# Nanobody mutations against a Parabasalia acylphosphatase-like domain-containing protein

Target, an acylphosphatase-like domain-containing protein from Parabasalia: MSATAYFTFHGHVQYAMFRQTIMRGAIKRGIEAGATNCTDDKNKVIATFRGDRAKIDDLVKTIGSGEVLNSWKAQVTSYEENKEGKAIEEHEVTNQNVDTIKWPGEVEIYIC

Starting nanobody, numbered sequentially along the chain: EVQLVESGGGLVQAGGSLRLSCVASGIDAYLDMMAWYRQPPGNERDWVATIAEDMTKYADSVKGRFTVSRDNAKNTLYLQMNSLEPEDTATYYCWDENPLIWGQGTLVTVSS

Predicted starting complex, target first:
Amino acid sequence: MSATAYFTFHGHVQYAMFRQTIMRGAIKRGIEAGATNCTDDKNKVIATFRGDRAKIDDLVKTIGSGEVLNSWKAQVTSYEENKEGKAIEEHEVTNQNVDTIKWPGEVEIYIC
Amino acid sequence: EVQLVESGGGLVQAGGSLRLSCVASGIDAYLDMMAWYRQPPGNERDWVATIAEDMTKYADSVKGRFTVSRDNAKNTLYLQMNSLEPEDTATYYCWDENPLIWGQGTLVTVSS
């Protein structure tokens, strides 16, 4: 059964290829995702996931593990689930555009 | 309002050097990650170099020849370009991730 879930991630999550890292994790699990940098807080990203709830939970637990996520040292210090959020199509980065964005550097992603 | 203004472009012979500047004004932003991109005539805008806190990254085509740096006291991003080749001819753009903004560009022409 498909679910839609909204999260806020806190930590070293802007300027660290974090949104791309989330999208790669989502693609691998066959779930849809979108993520947007919060302009009012450089340590905050909002995200929306849609797909199998168990796969969403697995990805979020992995992202929020406290481990360094990629070669740009992205790292989540806390996260929470929200009651509402943006539709995936309203996010800056999504499964659909992640491969077309001219990212400002290459990234090695450490999570599966 | 934040604005990025590039300067320092011009005509230079192959093998020469040029230093580009990008002044950020209207700062209530962080300037934690800034980058240079370039758009050769008739081509897509491509990433050149990124500076993020204490990390620098370069596209393979410019590695060893270009150096990105910044002076935070002056809110200025620099691109030192050495050993220029005709293939470096492009409009060079300064970029900031958050706020997500581009400069207007400065033209660099490298003649043989």

All structures and outcomes here came from computational prediction, not from binding measurements.

## Round 1: Y to W at position 30

Changing Y to W at position 30, in CDR1, was predicted to leave binding about the same. Y30 had rested against the target's K42, whereas the larger W30 found no lasting contact, which suggested that this packing contributed little. The starting design remained the reference, the design on which each round built.

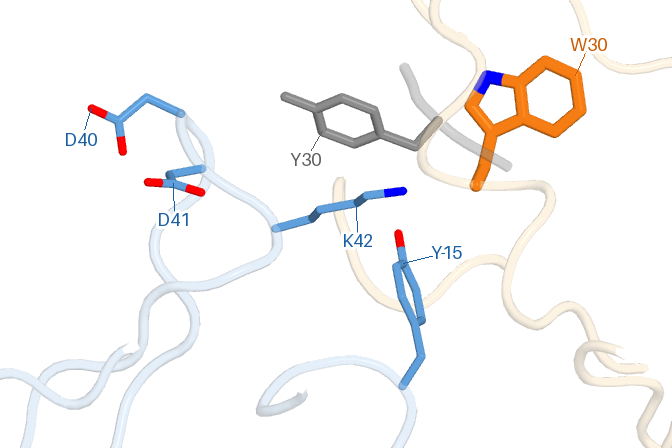
Y to W at position 30 near target Y15, D40, D41 and K42, with the old side chain gray, the new one orange and target residues blue. Here and below, any dashes link polar atoms that lie close in one sampled model; the text follows the consensus of the predictions, so the two can differ.

## Round 2: D to I at position 32

The mutation D to I at position 32, in CDR1, was predicted to boost binding, and became part of the reference. D32 had packed against target Y15 and formed a salt bridge with K42; I32 packed against both, although the binder's N98 lost a backbone hydrogen bond to Y15. Nonpolar contact with the tyrosine ring was probably worth more than the charge pair.

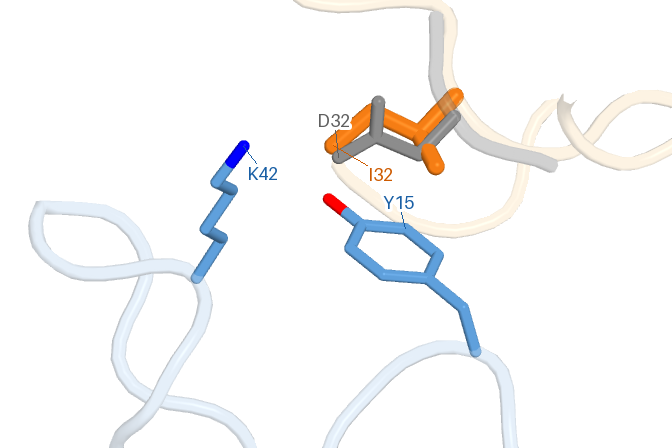
D to I at position 32, beside target Y15 and K42.

## Round 3: I to F at position 32, M to L at position 33, K to E at position 57

With I to F at position 32, M to L at position 33 and K to E at position 57, the nanobody was expected to be a weaker binder. In CDR1, F32 still met target Y15 and K42, and L33 still met Y15 and W72. In CDR2, K57 had lain against target W72, but E57 only grazed it, G105 and E106. Charge repulsion from E106 was plausible, though no mutation could be singled out.

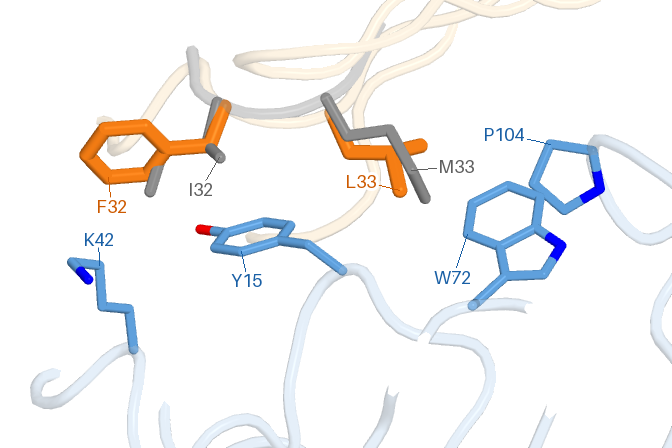
I to F at position 32 and M to L at position 33, with target Y15, K42, W72 and P104.

## Round 4: W to Y at position 95

Going from W to Y at position 95, in CDR3, was predicted to diminish binding sharply. W95 had packed against target P104, and with Y95 no reliable binding arrangement emerged. Proline sits well against broad aromatic faces, and the smaller ring may have covered it poorly.

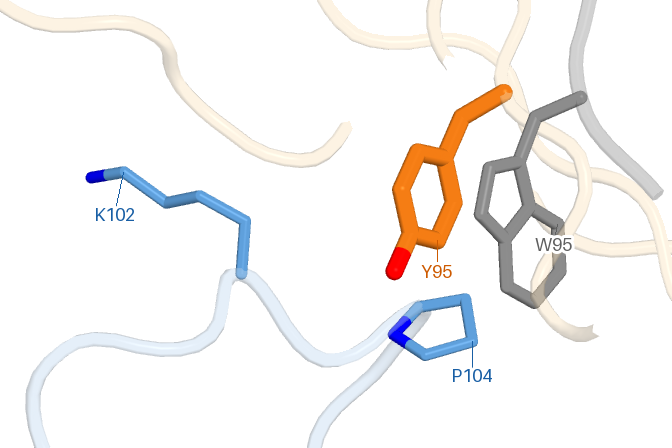
W to Y at position 95, near target K102 and P104.

## Round 5: W to F at position 95

A nanobody with W to F at position 95 was expected to be a weaker binder. F95 lost hold of target P104, although the binder's M33 now reached it. Framework residues E44 and D46 also lost their salt bridges to target K102. Together with round 4, this suggested that the site needed tryptophan's size as well as an aromatic ring.

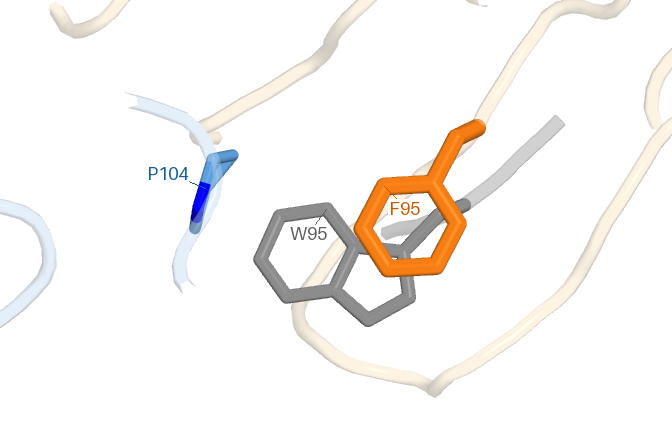
W to F at position 95, next to target P104.

## Round 6: I to K at position 32, K to Q at position 57, N to L at position 98

Combining I to K at position 32, K to Q at position 57 and N to L at position 98 was predicted to diminish binding. K32 kept target Y15 but left the like-charged K42. Q57 kept W72 and added a hydrogen bond to the target's E106 backbone. In CDR3, L98 packed against target Y15 and K42 but could not make N98's hydrogen bond to Q14. The separate effects were unresolved.

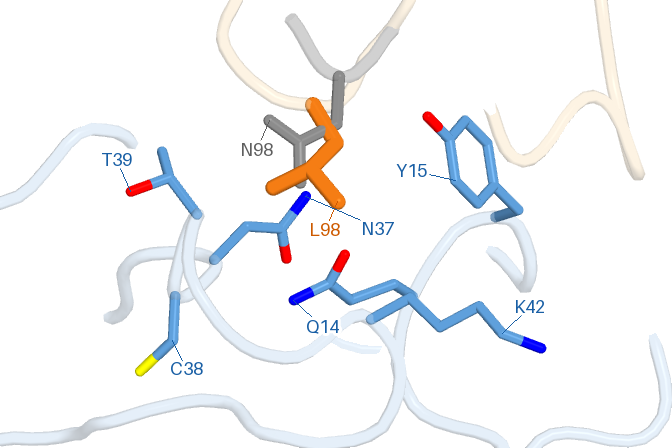
N to L at position 98, with target Q14, Y15, N37, T39 and K42.

## Round 7: K to D at position 57

K to D at position 57 gave what was expected to be a weaker binder. The long lysine had lain along target W72, while the short D57 hardly reached W72, G105 or E106. As with E57 in round 3, lost packing and a negative charge near the target's E106 were likely costs.

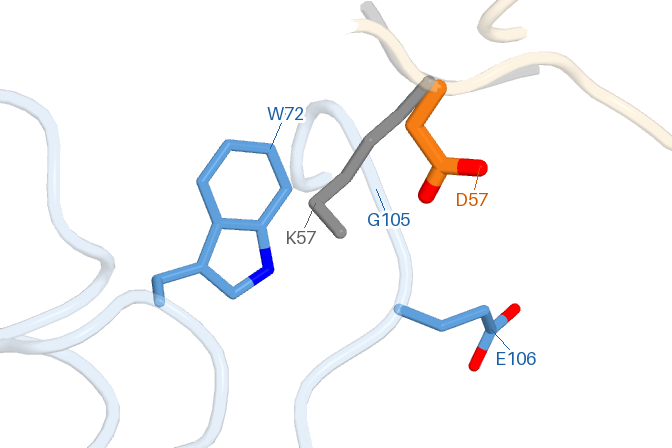
K to D at position 57, near target W72, G105 and E106.

## Round 8: A to Y at position 35

The change A to Y at position 35, in CDR1, was predicted to diminish binding. A35 had only brushed target P104, and Y35 packed against it. New contacts appeared in CDR3, but the binder's I32, M33 and W47 lost target K42, W72 and G105, respectively. The ring may have been bulky enough to displace its neighbours.

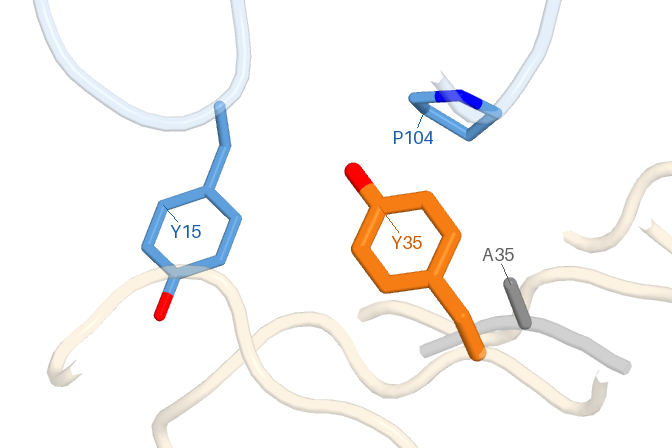
A to Y at position 35, with target Y15 and P104.

## Round 9: I to V at position 32, K to T at position 57, N to Y at position 98

The design carrying I to V at position 32, K to T at position 57 and N to Y at position 98 was expected to be a far weaker binder. The original residues had engaged target Y15, K42, W72, Q14 and T39. The mutant could not be placed on the target with confidence, so its contacts offered no explanation.

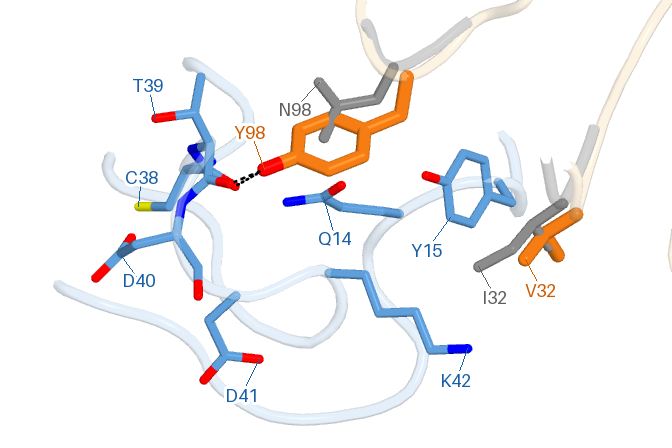
I to V at position 32 and N to Y at position 98, near target Q14, Y15, T39 and K42.

## Round 10: T to V at position 50

Predicted binding was essentially unchanged by T to V at position 50, in CDR2. Valine lacks the hydroxyl with which T50 had bonded to the target's P104 backbone, but it packed against both P104 and W72. The extra packing may have offset the lost bond, and the reference kept T50.

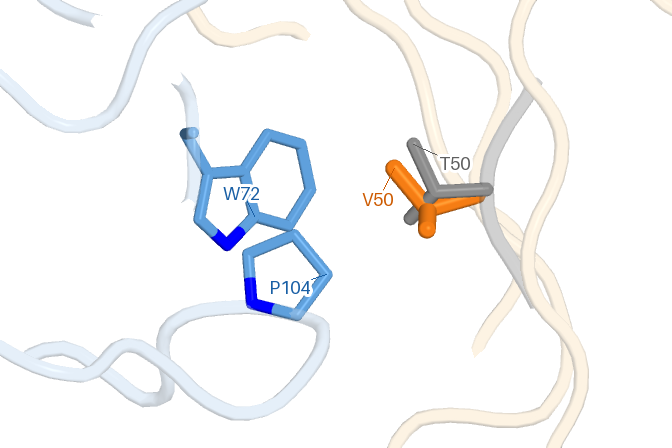
T to V at position 50, beside target W72 and P104.

## Round 11: N to V at position 98

N to V at position 98 was predicted to diminish binding. N98 had hydrogen-bonded to target Q14 and packed against Y15 and T39; V98 retained only Y15. The neighbouring binder residue E97 also lost its hydrogen bond to target N37. A branched, nonpolar side chain seemed ill suited to this polar patch.

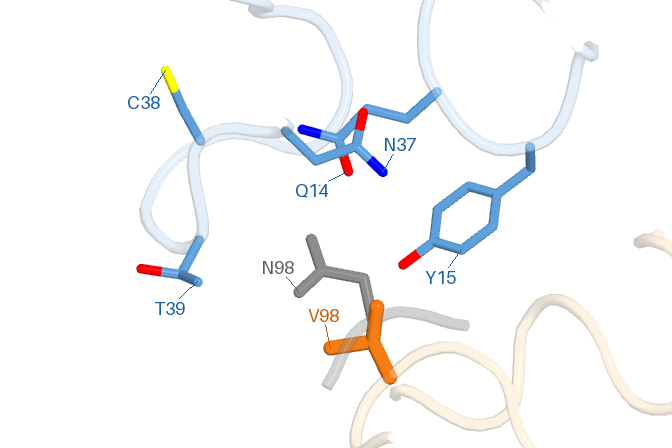
N to V at position 98, with target Q14, Y15, N37 and T39.

## Round 12: E to N at position 97

After E to N at position 97, in CDR3, the nanobody was expected to be a weaker binder. E97 had formed a salt bridge with target R19 and hydrogen bonds to N37 and the Y15 backbone. N97 merely packed against Y15, probably lacking the reach and charge to sustain that network.

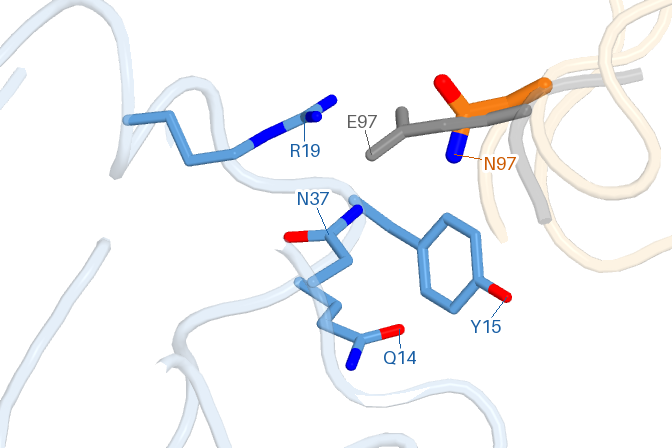
E to N at position 97, with target Q14, Y15, R19 and N37.

## Round 13: A to V at position 52

A to V at position 52, in CDR2, was predicted to boost binding greatly and was added to the reference. A52 had made no persistent contact, and V52 only skimmed target Y15 and W72. The binder's M33 gained packing against target P104, while E97 lost its salt bridge to R19. Valine may have filled space near the aromatic rings, but the contacts did not explain so large a gain.

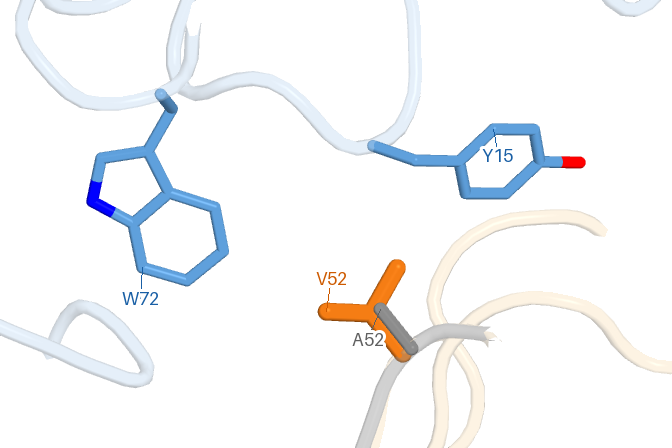
A to V at position 52, near target Y15 and W72.

## Round 14: E to M at position 97

With E to M at position 97, the design was expected to be a much weaker binder. M97 still packed against target Y15, but the hydrogen bonds to N37 and the Y15 backbone disappeared. Since methionine has comparable reach, the carboxylate appeared to matter even in a reference lacking the R19 salt bridge.

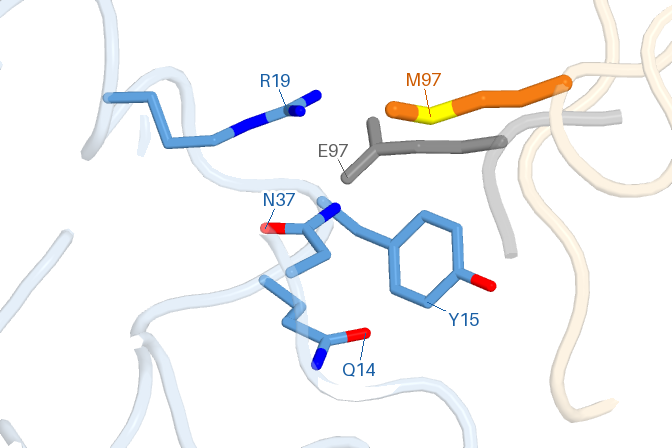
E to M at position 97, with target Q14, Y15, R19 and N37.

## Round 15: N to G at position 98

Mutating N to G at position 98 was predicted to diminish binding severely. N98 had hydrogen-bonded to target Q14, Y15 and C38. The nanobody shifted, G98 bonded through its backbone to target R19, and the binder's E97 traded Y15 for R19. With the rest of this reference unchanged, the new arrangement apparently did not repay the contacts lost.

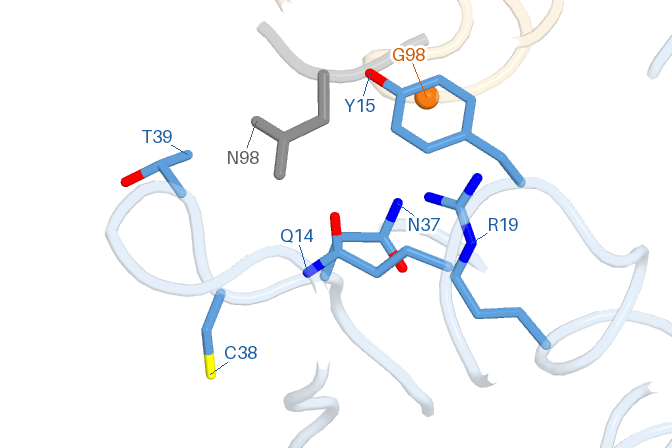
N to G at position 98, with target Q14, Y15, R19, N37 and C38.

## Round 16: I to D at position 32

Reverting I to D at position 32 produced what was expected to be a far weaker binder. D32 still packed against target Y15, hydrogen-bonded to it and regained the K42 salt bridge, while the binder's E97 exchanged its Y15 backbone bond for a salt bridge to R19. As in round 2, polar contacts seemed a poor substitute for isoleucine's greasy surface.

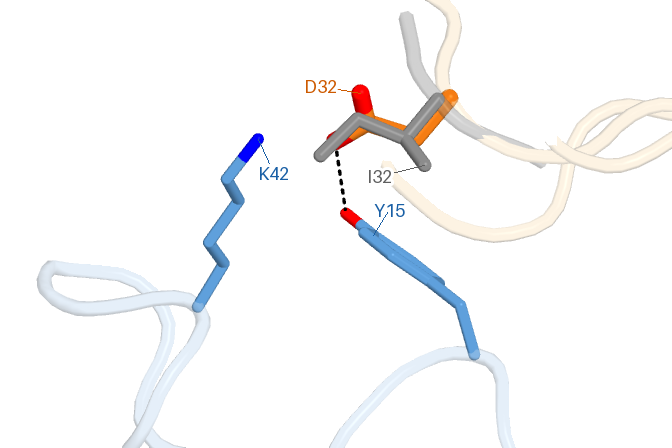
I to D at position 32, beside target Y15 and K42.

## Round 17: I to G at position 32, V to A at position 52, P to R at position 99

Together, I to G at position 32, V to A at position 52 and P to R at position 99 were predicted to diminish binding greatly. No dependable complex was obtained. The first two removed nonpolar bulk that earlier rounds had favored near target Y15 and W72. P99 had made no stable contact but may have stiffened CDR3. Any of the three could have contributed.

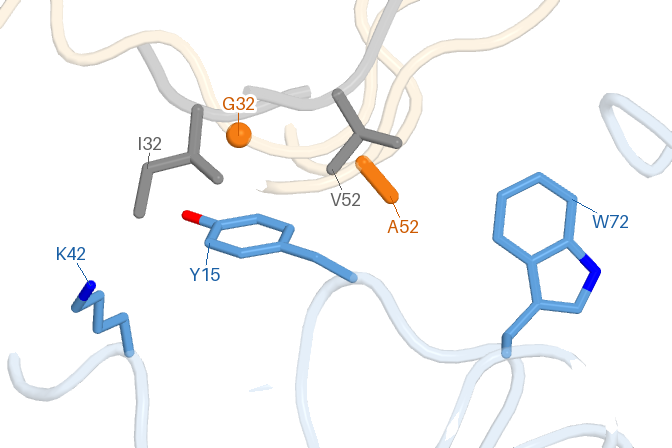
I to G at position 32 and V to A at position 52, near target Y15, K42 and W72.

## Round 18: M to G at position 33, A to V at position 35, N to G at position 98

With M to G at position 33, A to V at position 35 and N to G at position 98, the nanobody was expected to be a far stronger binder, and it became the reference. It settled into a shifted position. G33 gave up most of M33's contact with target Y15, W72 and P104, while V35 packed against W72 and P104. The G98 backbone bonded to target R19 and N37, and the binder's E44 and D46 lost their salt bridges to K102.

G98 alone had been unfavorable in round 15, so its effect seemed to depend on the CDR1 mutations. Removing methionine perhaps made room for a closer fit, but neither CDR1 mutation was tested alone.

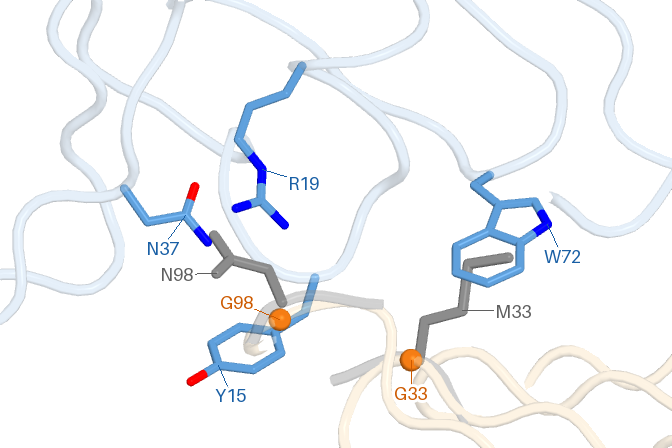
M to G at position 33 and N to G at position 98, with the old binder laid onto the new pose, near target Y15, R19, N37 and W72.

## Round 19: E to A at position 53, E to D at position 97, G to S at position 98

The combination of E to A at position 53, E to D at position 97 and G to S at position 98 was predicted to diminish binding markedly. A53, in CDR2, lost a faint contact with target H12. The shorter D97 kept target Y15 and R19 and gained N37, but lost E97's backbone partners A16 and M17 and its packing against M17 and W72. S98 contacted target N37 and E92 instead of making glycine's backbone bonds. Reduced reach at position 97 was one possible cause.

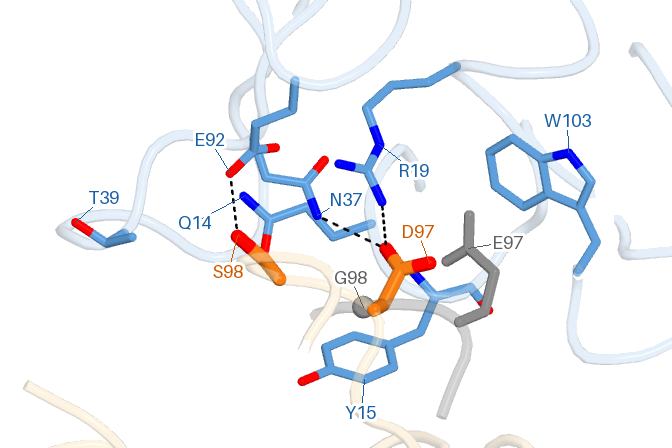
E to D at position 97 and G to S at position 98, with target Y15, R19, N37 and E92.

## The final design and what the target favored

The best design, from round 18, was: EVQLVESGGGLVQAGGSLRLSCVASGIDAYLIGMVWYRQPPGNERDWVATIVEDMTKYADSVKGRFTVSRDNAKNTLYLQMNSLEPEDTATYYCWDEGPLIWGQGTLVTVSS

It carried I32, G33, V35, V52 and G98, had a confidently modelled interface, and was expected to be a far stronger binder than the starting nanobody.

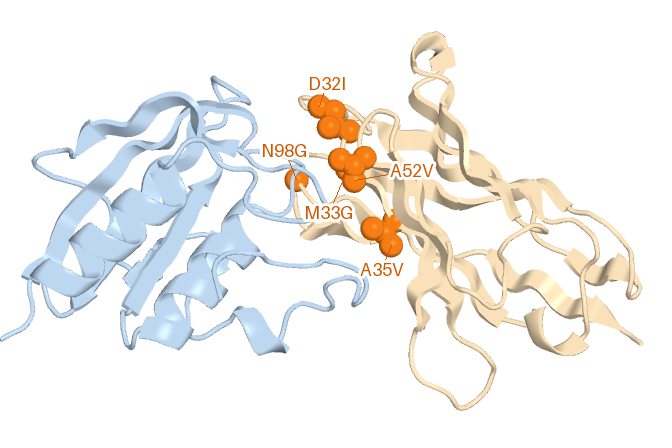
The whole final complex, with the target pale blue, the binder pale orange and side chains that differ from the start as orange spheres.

The predictions favored nonpolar cover for the target's Y15, W72 and P104: isoleucine at binder position 32 against Y15, valine at 52 against W72, and tryptophan at 95 against P104, M17 and W103. They also favored glutamate at 97, which bonded to the target backbone from Y15 to M17 and paired with R19, and lysine at 57, which ended in a salt bridge with target E106. G33, V35 and G98 were supported only as a set.

The predictions argued against aspartate at binder position 32, tyrosine at 35, an acid at 57, smaller rings at 95, neutral replacements at 97, and valine or an unaccompanied glycine at 98. Positions 30 and 50 tolerated the conservative mutations tried, and the best design did without salt bridges to target K42 and K102.